# Mutating a minibinder against an HxlR family regulator

The target is an HxlR family transcriptional regulator from Actinomycetes.

Target sequence: MSVRAAQNREPLQTPTVRGRPCAIAAALEIVGDRWSLLIIREVNLGHHRFGEIARNTGAPRDRLAARLKELVAAGVLERTTYQEAPPRCGYYLSEAGRDLIPVLQVLRQWGNRWAVEQPPISMRHRDHELSVGHTCDACGEPVDYAEVSRVRVTDEC

Starting binder sequence: MKVTLKLKILGEIVKLELDEENLSVEASKIAEAEYALDDDGDPEYIEIEFKGKSYYILEDEIAQIFASGNEVFAEITEDGKFILYDEN

Every structure and outcome here is a model's prediction, and none has been checked by experiment.

## Trial 1

Four mutations go into the starting binder, the initial reference: aspartate 42 to glutamate, glutamate 44 to phenylalanine, and glutamates 59 and 61 to arginine. The variant comes out far behind in the prediction.

It has no reliable pose. In the reference, binder Asp42 forms salt bridges with target Arg55 and Arg61, binder Glu44 with target Arg88, and binder Glu61 with target Arg79. Removing three acids and adding two positive charges probably suits this arginine-rich surface badly.

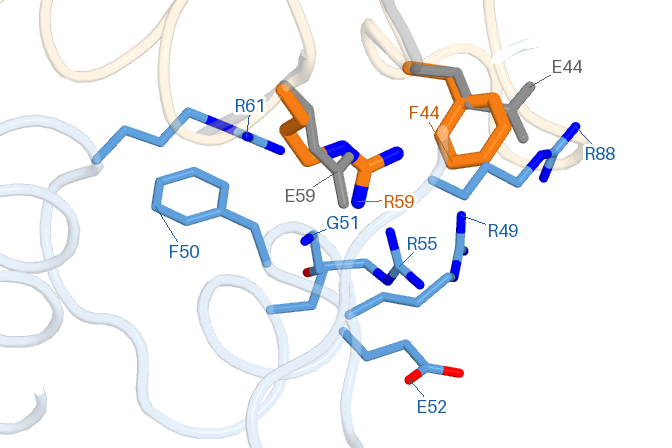
Binder Glu59 to arginine and Glu44 to phenylalanine, overlaid on the earlier pose near target Arg49, Phe50 and Arg88, with old side chains gray, new ones orange and target residues blue. Only one of the repeated predictions is pictured each time, with dashes for its possible hydrogen bonds; the text counts only contacts that most of the models share.

## Trial 2

Leucine 58 to tryptophan and alanine 63 to proline give a far poorer predicted binder.

The model cannot place it confidently. The binder's Leu58, on a strand, had rested against target Pro87 and Cys89, and its helical Ala63 against target Phe50 and Arg61. Tryptophan may be too bulky, or proline may distort the helix.

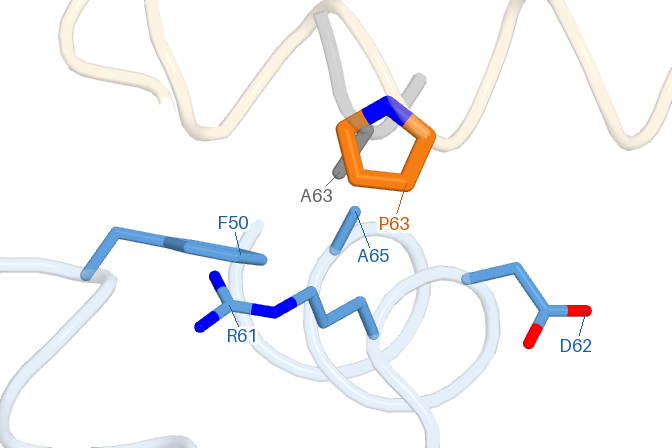
Binder Ala63 to proline, with target Phe50 and Arg61.

## Trial 3

With leucine 58 to isoleucine and alanine 67 to glycine, the design comes out ahead in the prediction and becomes the reference.

Binder Ile58 still meets target Pro87 and Cys89, and its branched side chain may suit the strand. Binder Gly67 only grazes target Asp62, which alanine had pressed against. Elsewhere, binder Asp40 and Asp42 gain packing against target Arg55 and Arg61, respectively. Either mutation could be responsible.

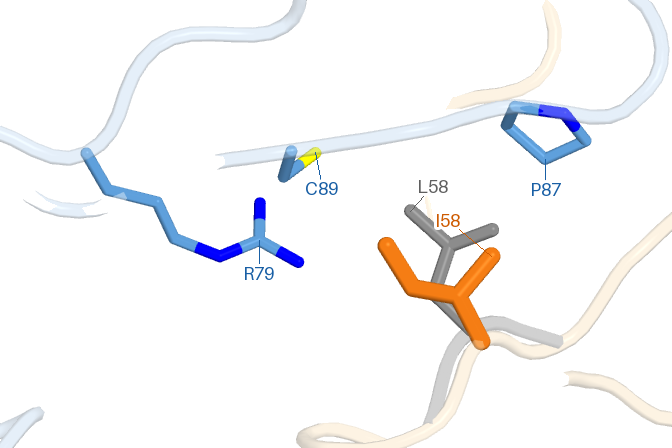
Binder Leu58 to isoleucine, with target Pro87 and Cys89.

## Trial 4

Changing isoleucine 58 to methionine and glutamate 59 to glutamine makes a poorer predicted binder.

Methionine keeps the same target partners. Binder Gln59 retains contact with target Phe50 and a hydrogen bond to the target's Gly51 backbone, but, being neutral, loses the reference's salt bridge to target Arg49. Binder Asp38, Asp42 and Tyr56 also lose contacts, suggesting a wider loosening.

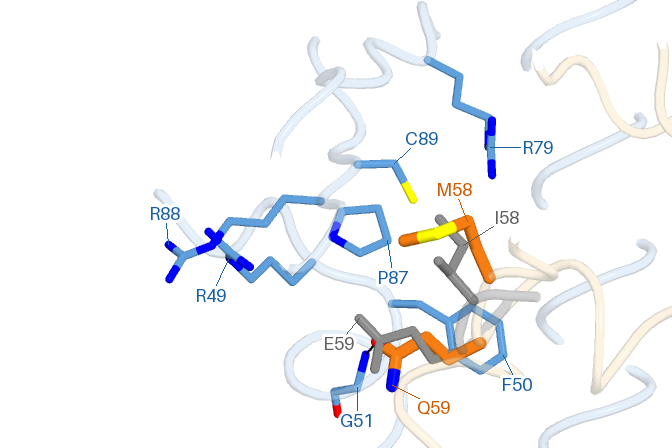
Binder Ile58 to methionine and Glu59 to glutamine, with target Arg49, Phe50, Pro87 and Cys89.

## Trial 5

This trial combines aspartate 38 to tryptophan, aspartate 40 to glutamine, glutamate 44 to glutamine and alanine 63 to asparagine. The prediction puts it far behind.

No dependable pose emerges. The binder's loop residues Asp38 and Asp40 had both paired with target Arg55, and its Glu44 with target Arg88. Neutralizing all three is a plausible cause, though asparagine may also crowd position 63.

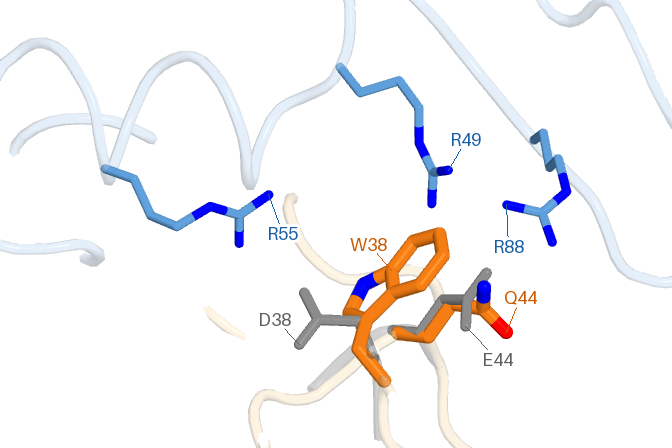
Binder Asp38 to tryptophan and Glu44 to glutamine, overlaid on the earlier pose near target Arg55 and Arg88.

## Trial 6

Isoleucine 58 to leucine, glutamate 59 to aspartate, serine 68 to alanine and phenylalanine 73 to valine together yield a far poorer predicted binder.

Its placement is uncertain, and the contacts do not explain why. Leucine worked at binder position 58 in the starting pose, aspartate keeps the charge, and binder Ser68 and Phe73 had no lasting target contact. Shrinking that phenylalanine might disturb the binder's fold.

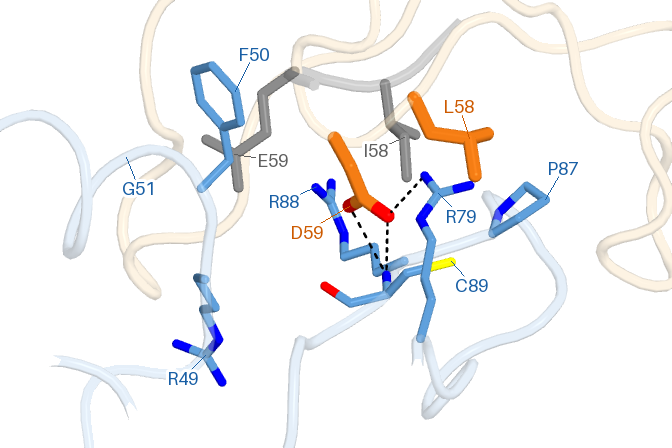
Binder Glu59 to aspartate and Ile58 to leucine, with target Arg49, Phe50, Pro87 and Cys89.

## Trial 7

The mutations are glutamate 44 to serine, glutamate 61 to aspartate, alanine 63 to valine and glutamine 64 to tyrosine. This variant falls far behind in the prediction.

The model finds no convincing arrangement. Serine cannot replace the salt bridge to target Arg88, and aspartate may fall short of target Arg79. Valine and tyrosine add bulk to the binder's helix, facing target Phe50 and Ala65. These effects cannot be separated.

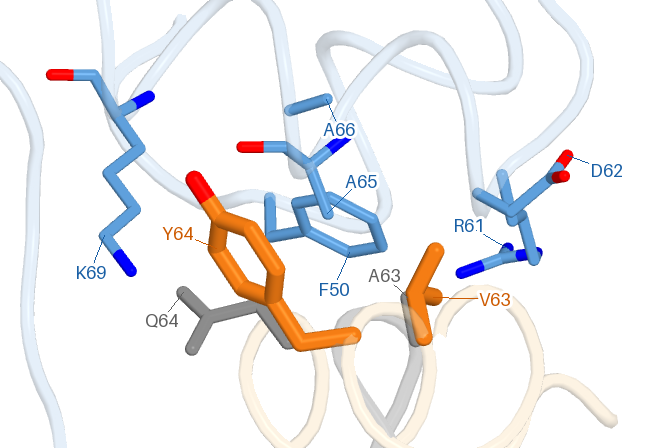
Binder Ala63 to valine and Gln64 to tyrosine, overlaid on the earlier pose near target Phe50, Arg61 and Ala65.

## Trial 8

Leucine 10, isoleucine 13 and isoleucine 58 each go to glutamate, and glycine 67 to serine. The result is a far poorer predicted binder.

Yet new salt bridges appear, from binder Glu58 to target Arg79 and from binder Glu59 to target Arg61, while binder Ser67 settles against target Asp62. However, Glu58 loses contact with target Cys89. Binder positions 10 and 13 stay off the interface, where charge might unsettle the fold. Extra salt bridges do not guarantee improvement.

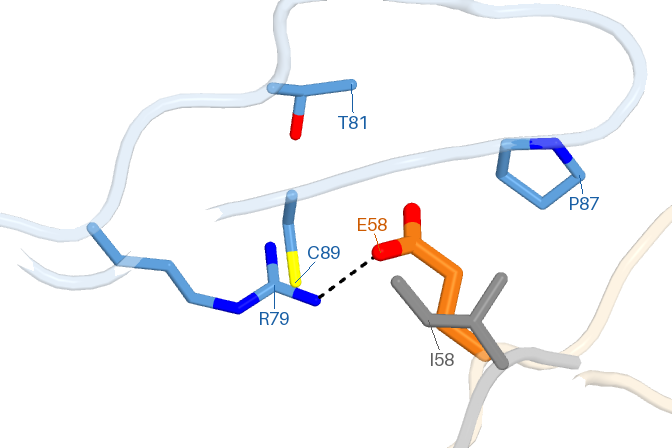
Binder Ile58 to glutamate, with target Arg79, Pro87 and Cys89.

## Trial 9

Aspartate 42 to proline and aspartate 60 to alanine leave the design far behind in the prediction.

No trustworthy pose remains. Binder Asp60 had touched target Phe50 and Tyr91, hydrogen-bonded to that tyrosine and paired with target Arg79. Alanine cannot make those polar bonds, nor can proline bridge target Arg55 and Arg61. Either loss could be costly.

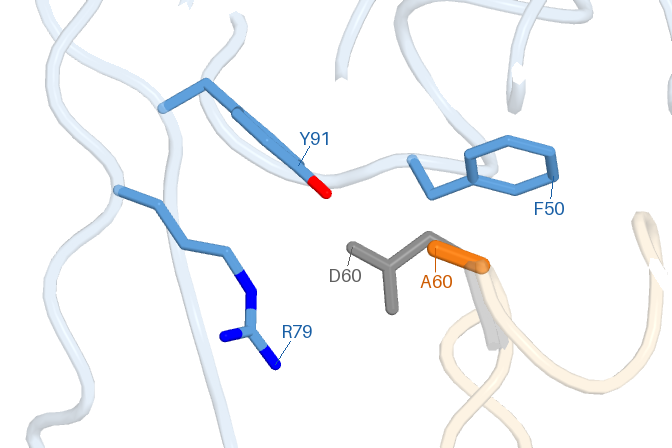
Binder Asp60 to alanine, with target Phe50, Arg79 and Tyr91.

## Trial 10

A poorer predicted binder results from aspartate 40 to asparagine and glutamate 44 to lysine.

Binder Asn40 still lies against target Arg55, but without a salt bridge. Binder Lys44 makes no persistent contact, whereas glutamate had paired with target Arg88. Charge, more than shape alone, seems to matter here.

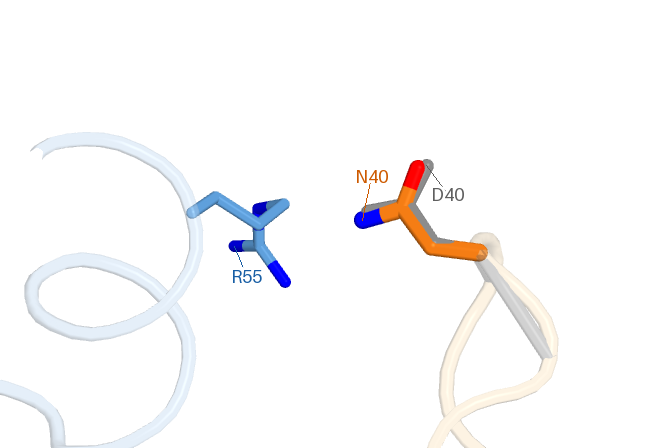
Binder Asp40 to asparagine beside target Arg55, with the old binder overlaid on the new pose.

## Trial 11

With aspartate 42 to glutamate and isoleucine 58 to asparagine, the variant comes out behind in the prediction.

Although still acidic, binder Glu42 loses both salt bridges and only brushes target Arg61. Binder Asp38 and Asp40 also release target Arg55, so the loop may need aspartate's exact length. Polar binder Asn58 keeps target Pro87 but loses Cys89.

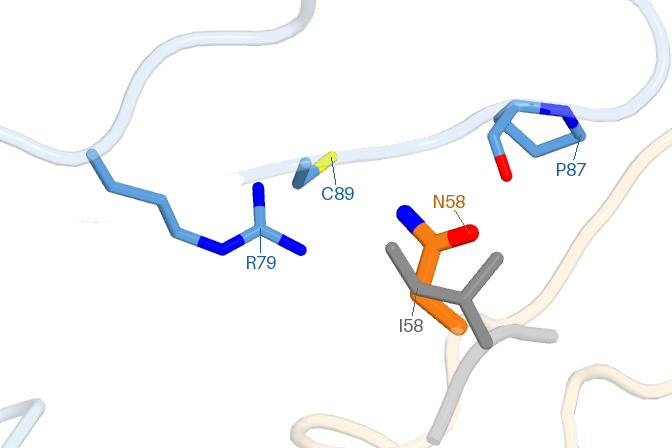
Binder Ile58 to asparagine, with target Pro87 and Cys89.

## Trial 12

Aspartate 42 to glycine and glycine 67 to leucine produce a far poorer predicted binder.

The model cannot settle on a pose. Glycine removes the binder's acid between target Arg55 and Arg61, while leucine puts a large nonpolar group near target Asp62, where space may be limited.

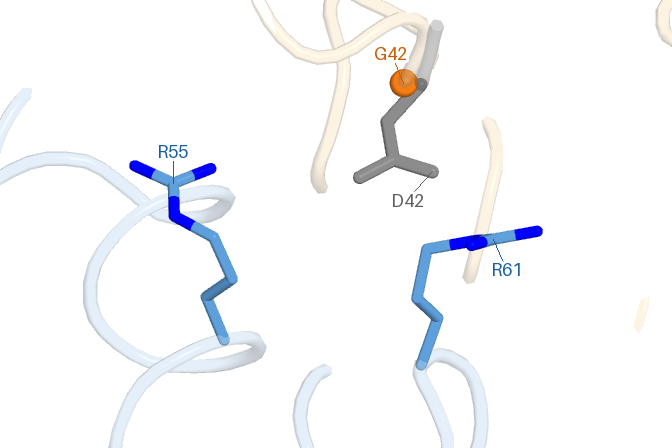
Binder Asp42 to glycine, with target Arg55 and Arg61.

## Trial 13

Mutating aspartate 38 to glutamine and glutamate 59 to arginine puts the design far behind in the prediction.

Its position on the target is unresolved. These binder acids had paired with target Arg55 and Arg49, respectively. As in trial 1, arginine at binder position 59 probably meets repulsion from the target's arginines.

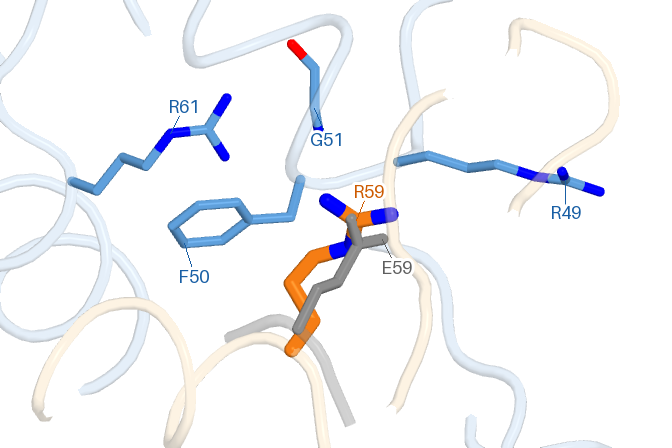
Binder Glu59 to arginine, with target Arg49, Phe50 and Arg61.

## Trial 14

Glutamate 44 to aspartate and glutamate 59 to aspartate make a better predicted binder, which becomes the reference.

Binder Asp44 preserves the salt bridge to target Arg88. Binder Asp59 stays against target Phe50 but gives up the bonds to target Arg49 and Gly51, so the contacts do not explain the gain. Evidently Asp59, also present in trial 6, can be tolerated.

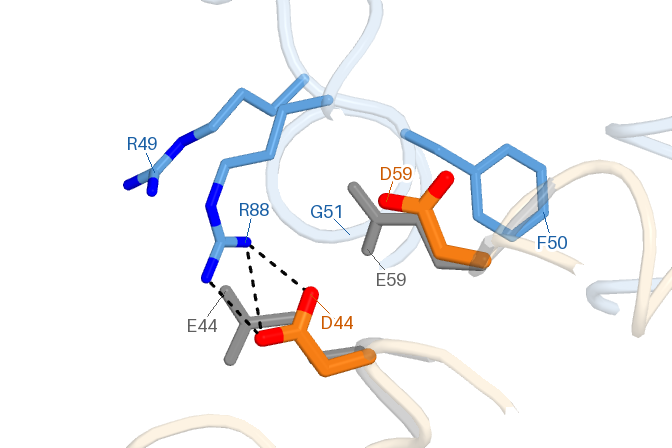
Binder Glu59 and Glu44 to aspartate, with target Arg49, Phe50, Gly51 and Arg88.

## Trial 15

Here the mutations are glutamate 20 to isoleucine, isoleucine 30 to aspartate, tyrosine 35 to tryptophan and aspartate 59 to glutamate. The variant comes out behind in the prediction.

Binder Glu59 recovers its bonds to target Arg49 and Gly51, and binder Asp44 also pairs with that arginine. These gains do not account for the setback. The other three mutations lack stable target contacts and might act through the fold.

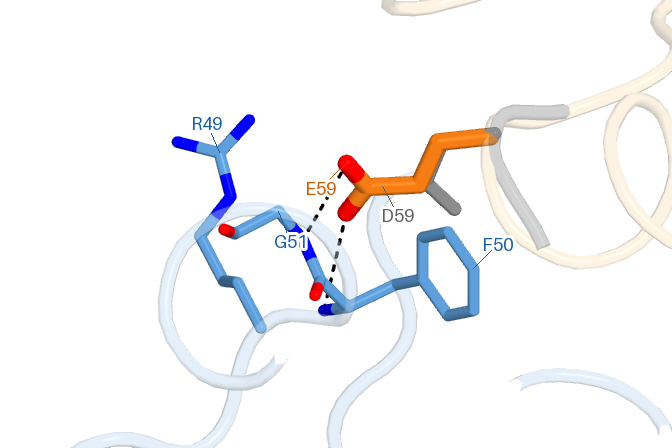
Binder Asp59 to glutamate, with target Arg49, Phe50 and Gly51.

## Trial 16

Lysine 15 to isoleucine, leucine 23 to asparagine, glutamine 64 to leucine and glutamate 71 to isoleucine give a better predicted binder, and all four are kept.

Binder Gln64 had only skimmed target Ala65, whereas Leu64 nestles against target Ala65 and Ala66, a good nonpolar match. This is the likeliest explanation, though the other three mutations could contribute without touching the target.

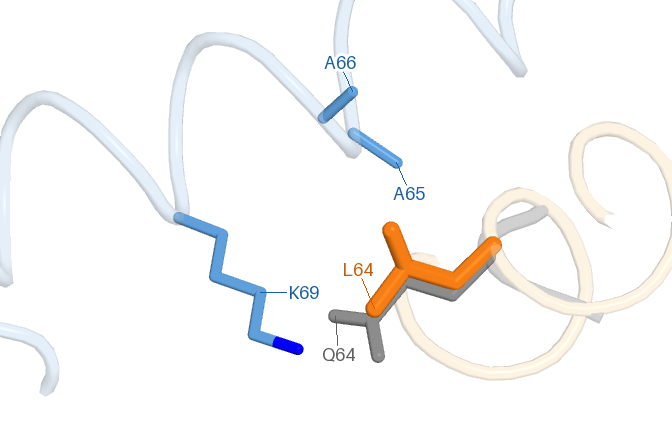
Binder Gln64 to leucine, with target Ala65 and Ala66.

## What the predictions favor

The best design carries the mutations of trials 3, 14 and 16. It is a far better predicted binder than the start, with a confidently modelled interface.

Final binder sequence: MKVTLKLKILGEIVILELDEENNSVEASKIAEAEYALDDDGDPDYIEIEFKGKSYYIIDDEIALIFGSGNIVFAEITEDGKFILYDEN

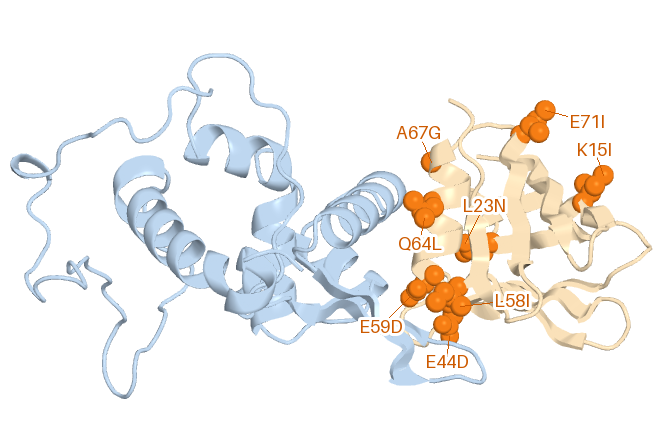
The final complex, with the target pale blue, the binder pale orange and side chains that differ from the start as orange spheres.

The predictions favor acids facing the target's arginines: binder Asp40 and Asp42 at target Arg55, Asp42 also at target Arg61, Asp44 at target Arg88, and Asp60 and Glu61 at target Arg79. Binder Asp60 also hydrogen-bonds to target Tyr91, and an acid at binder position 59 rests against target Phe50.

Nonpolar packing completes the interface. Binder Tyr45, Tyr56 and Ile58 cover the target's Pro86 to Cys89 stretch, small binder Ala63 fits against target Phe50 and Arg61, and binder Leu64 meets target Ala65 and Ala66.

Because mutations came in groups, individual preferences remain inferences. Still, the predictions argue against neutralizing or reversing the binder's interface acids, lengthening its Asp42, putting polar or very bulky residues at position 58, and enlarging positions 63 or 67.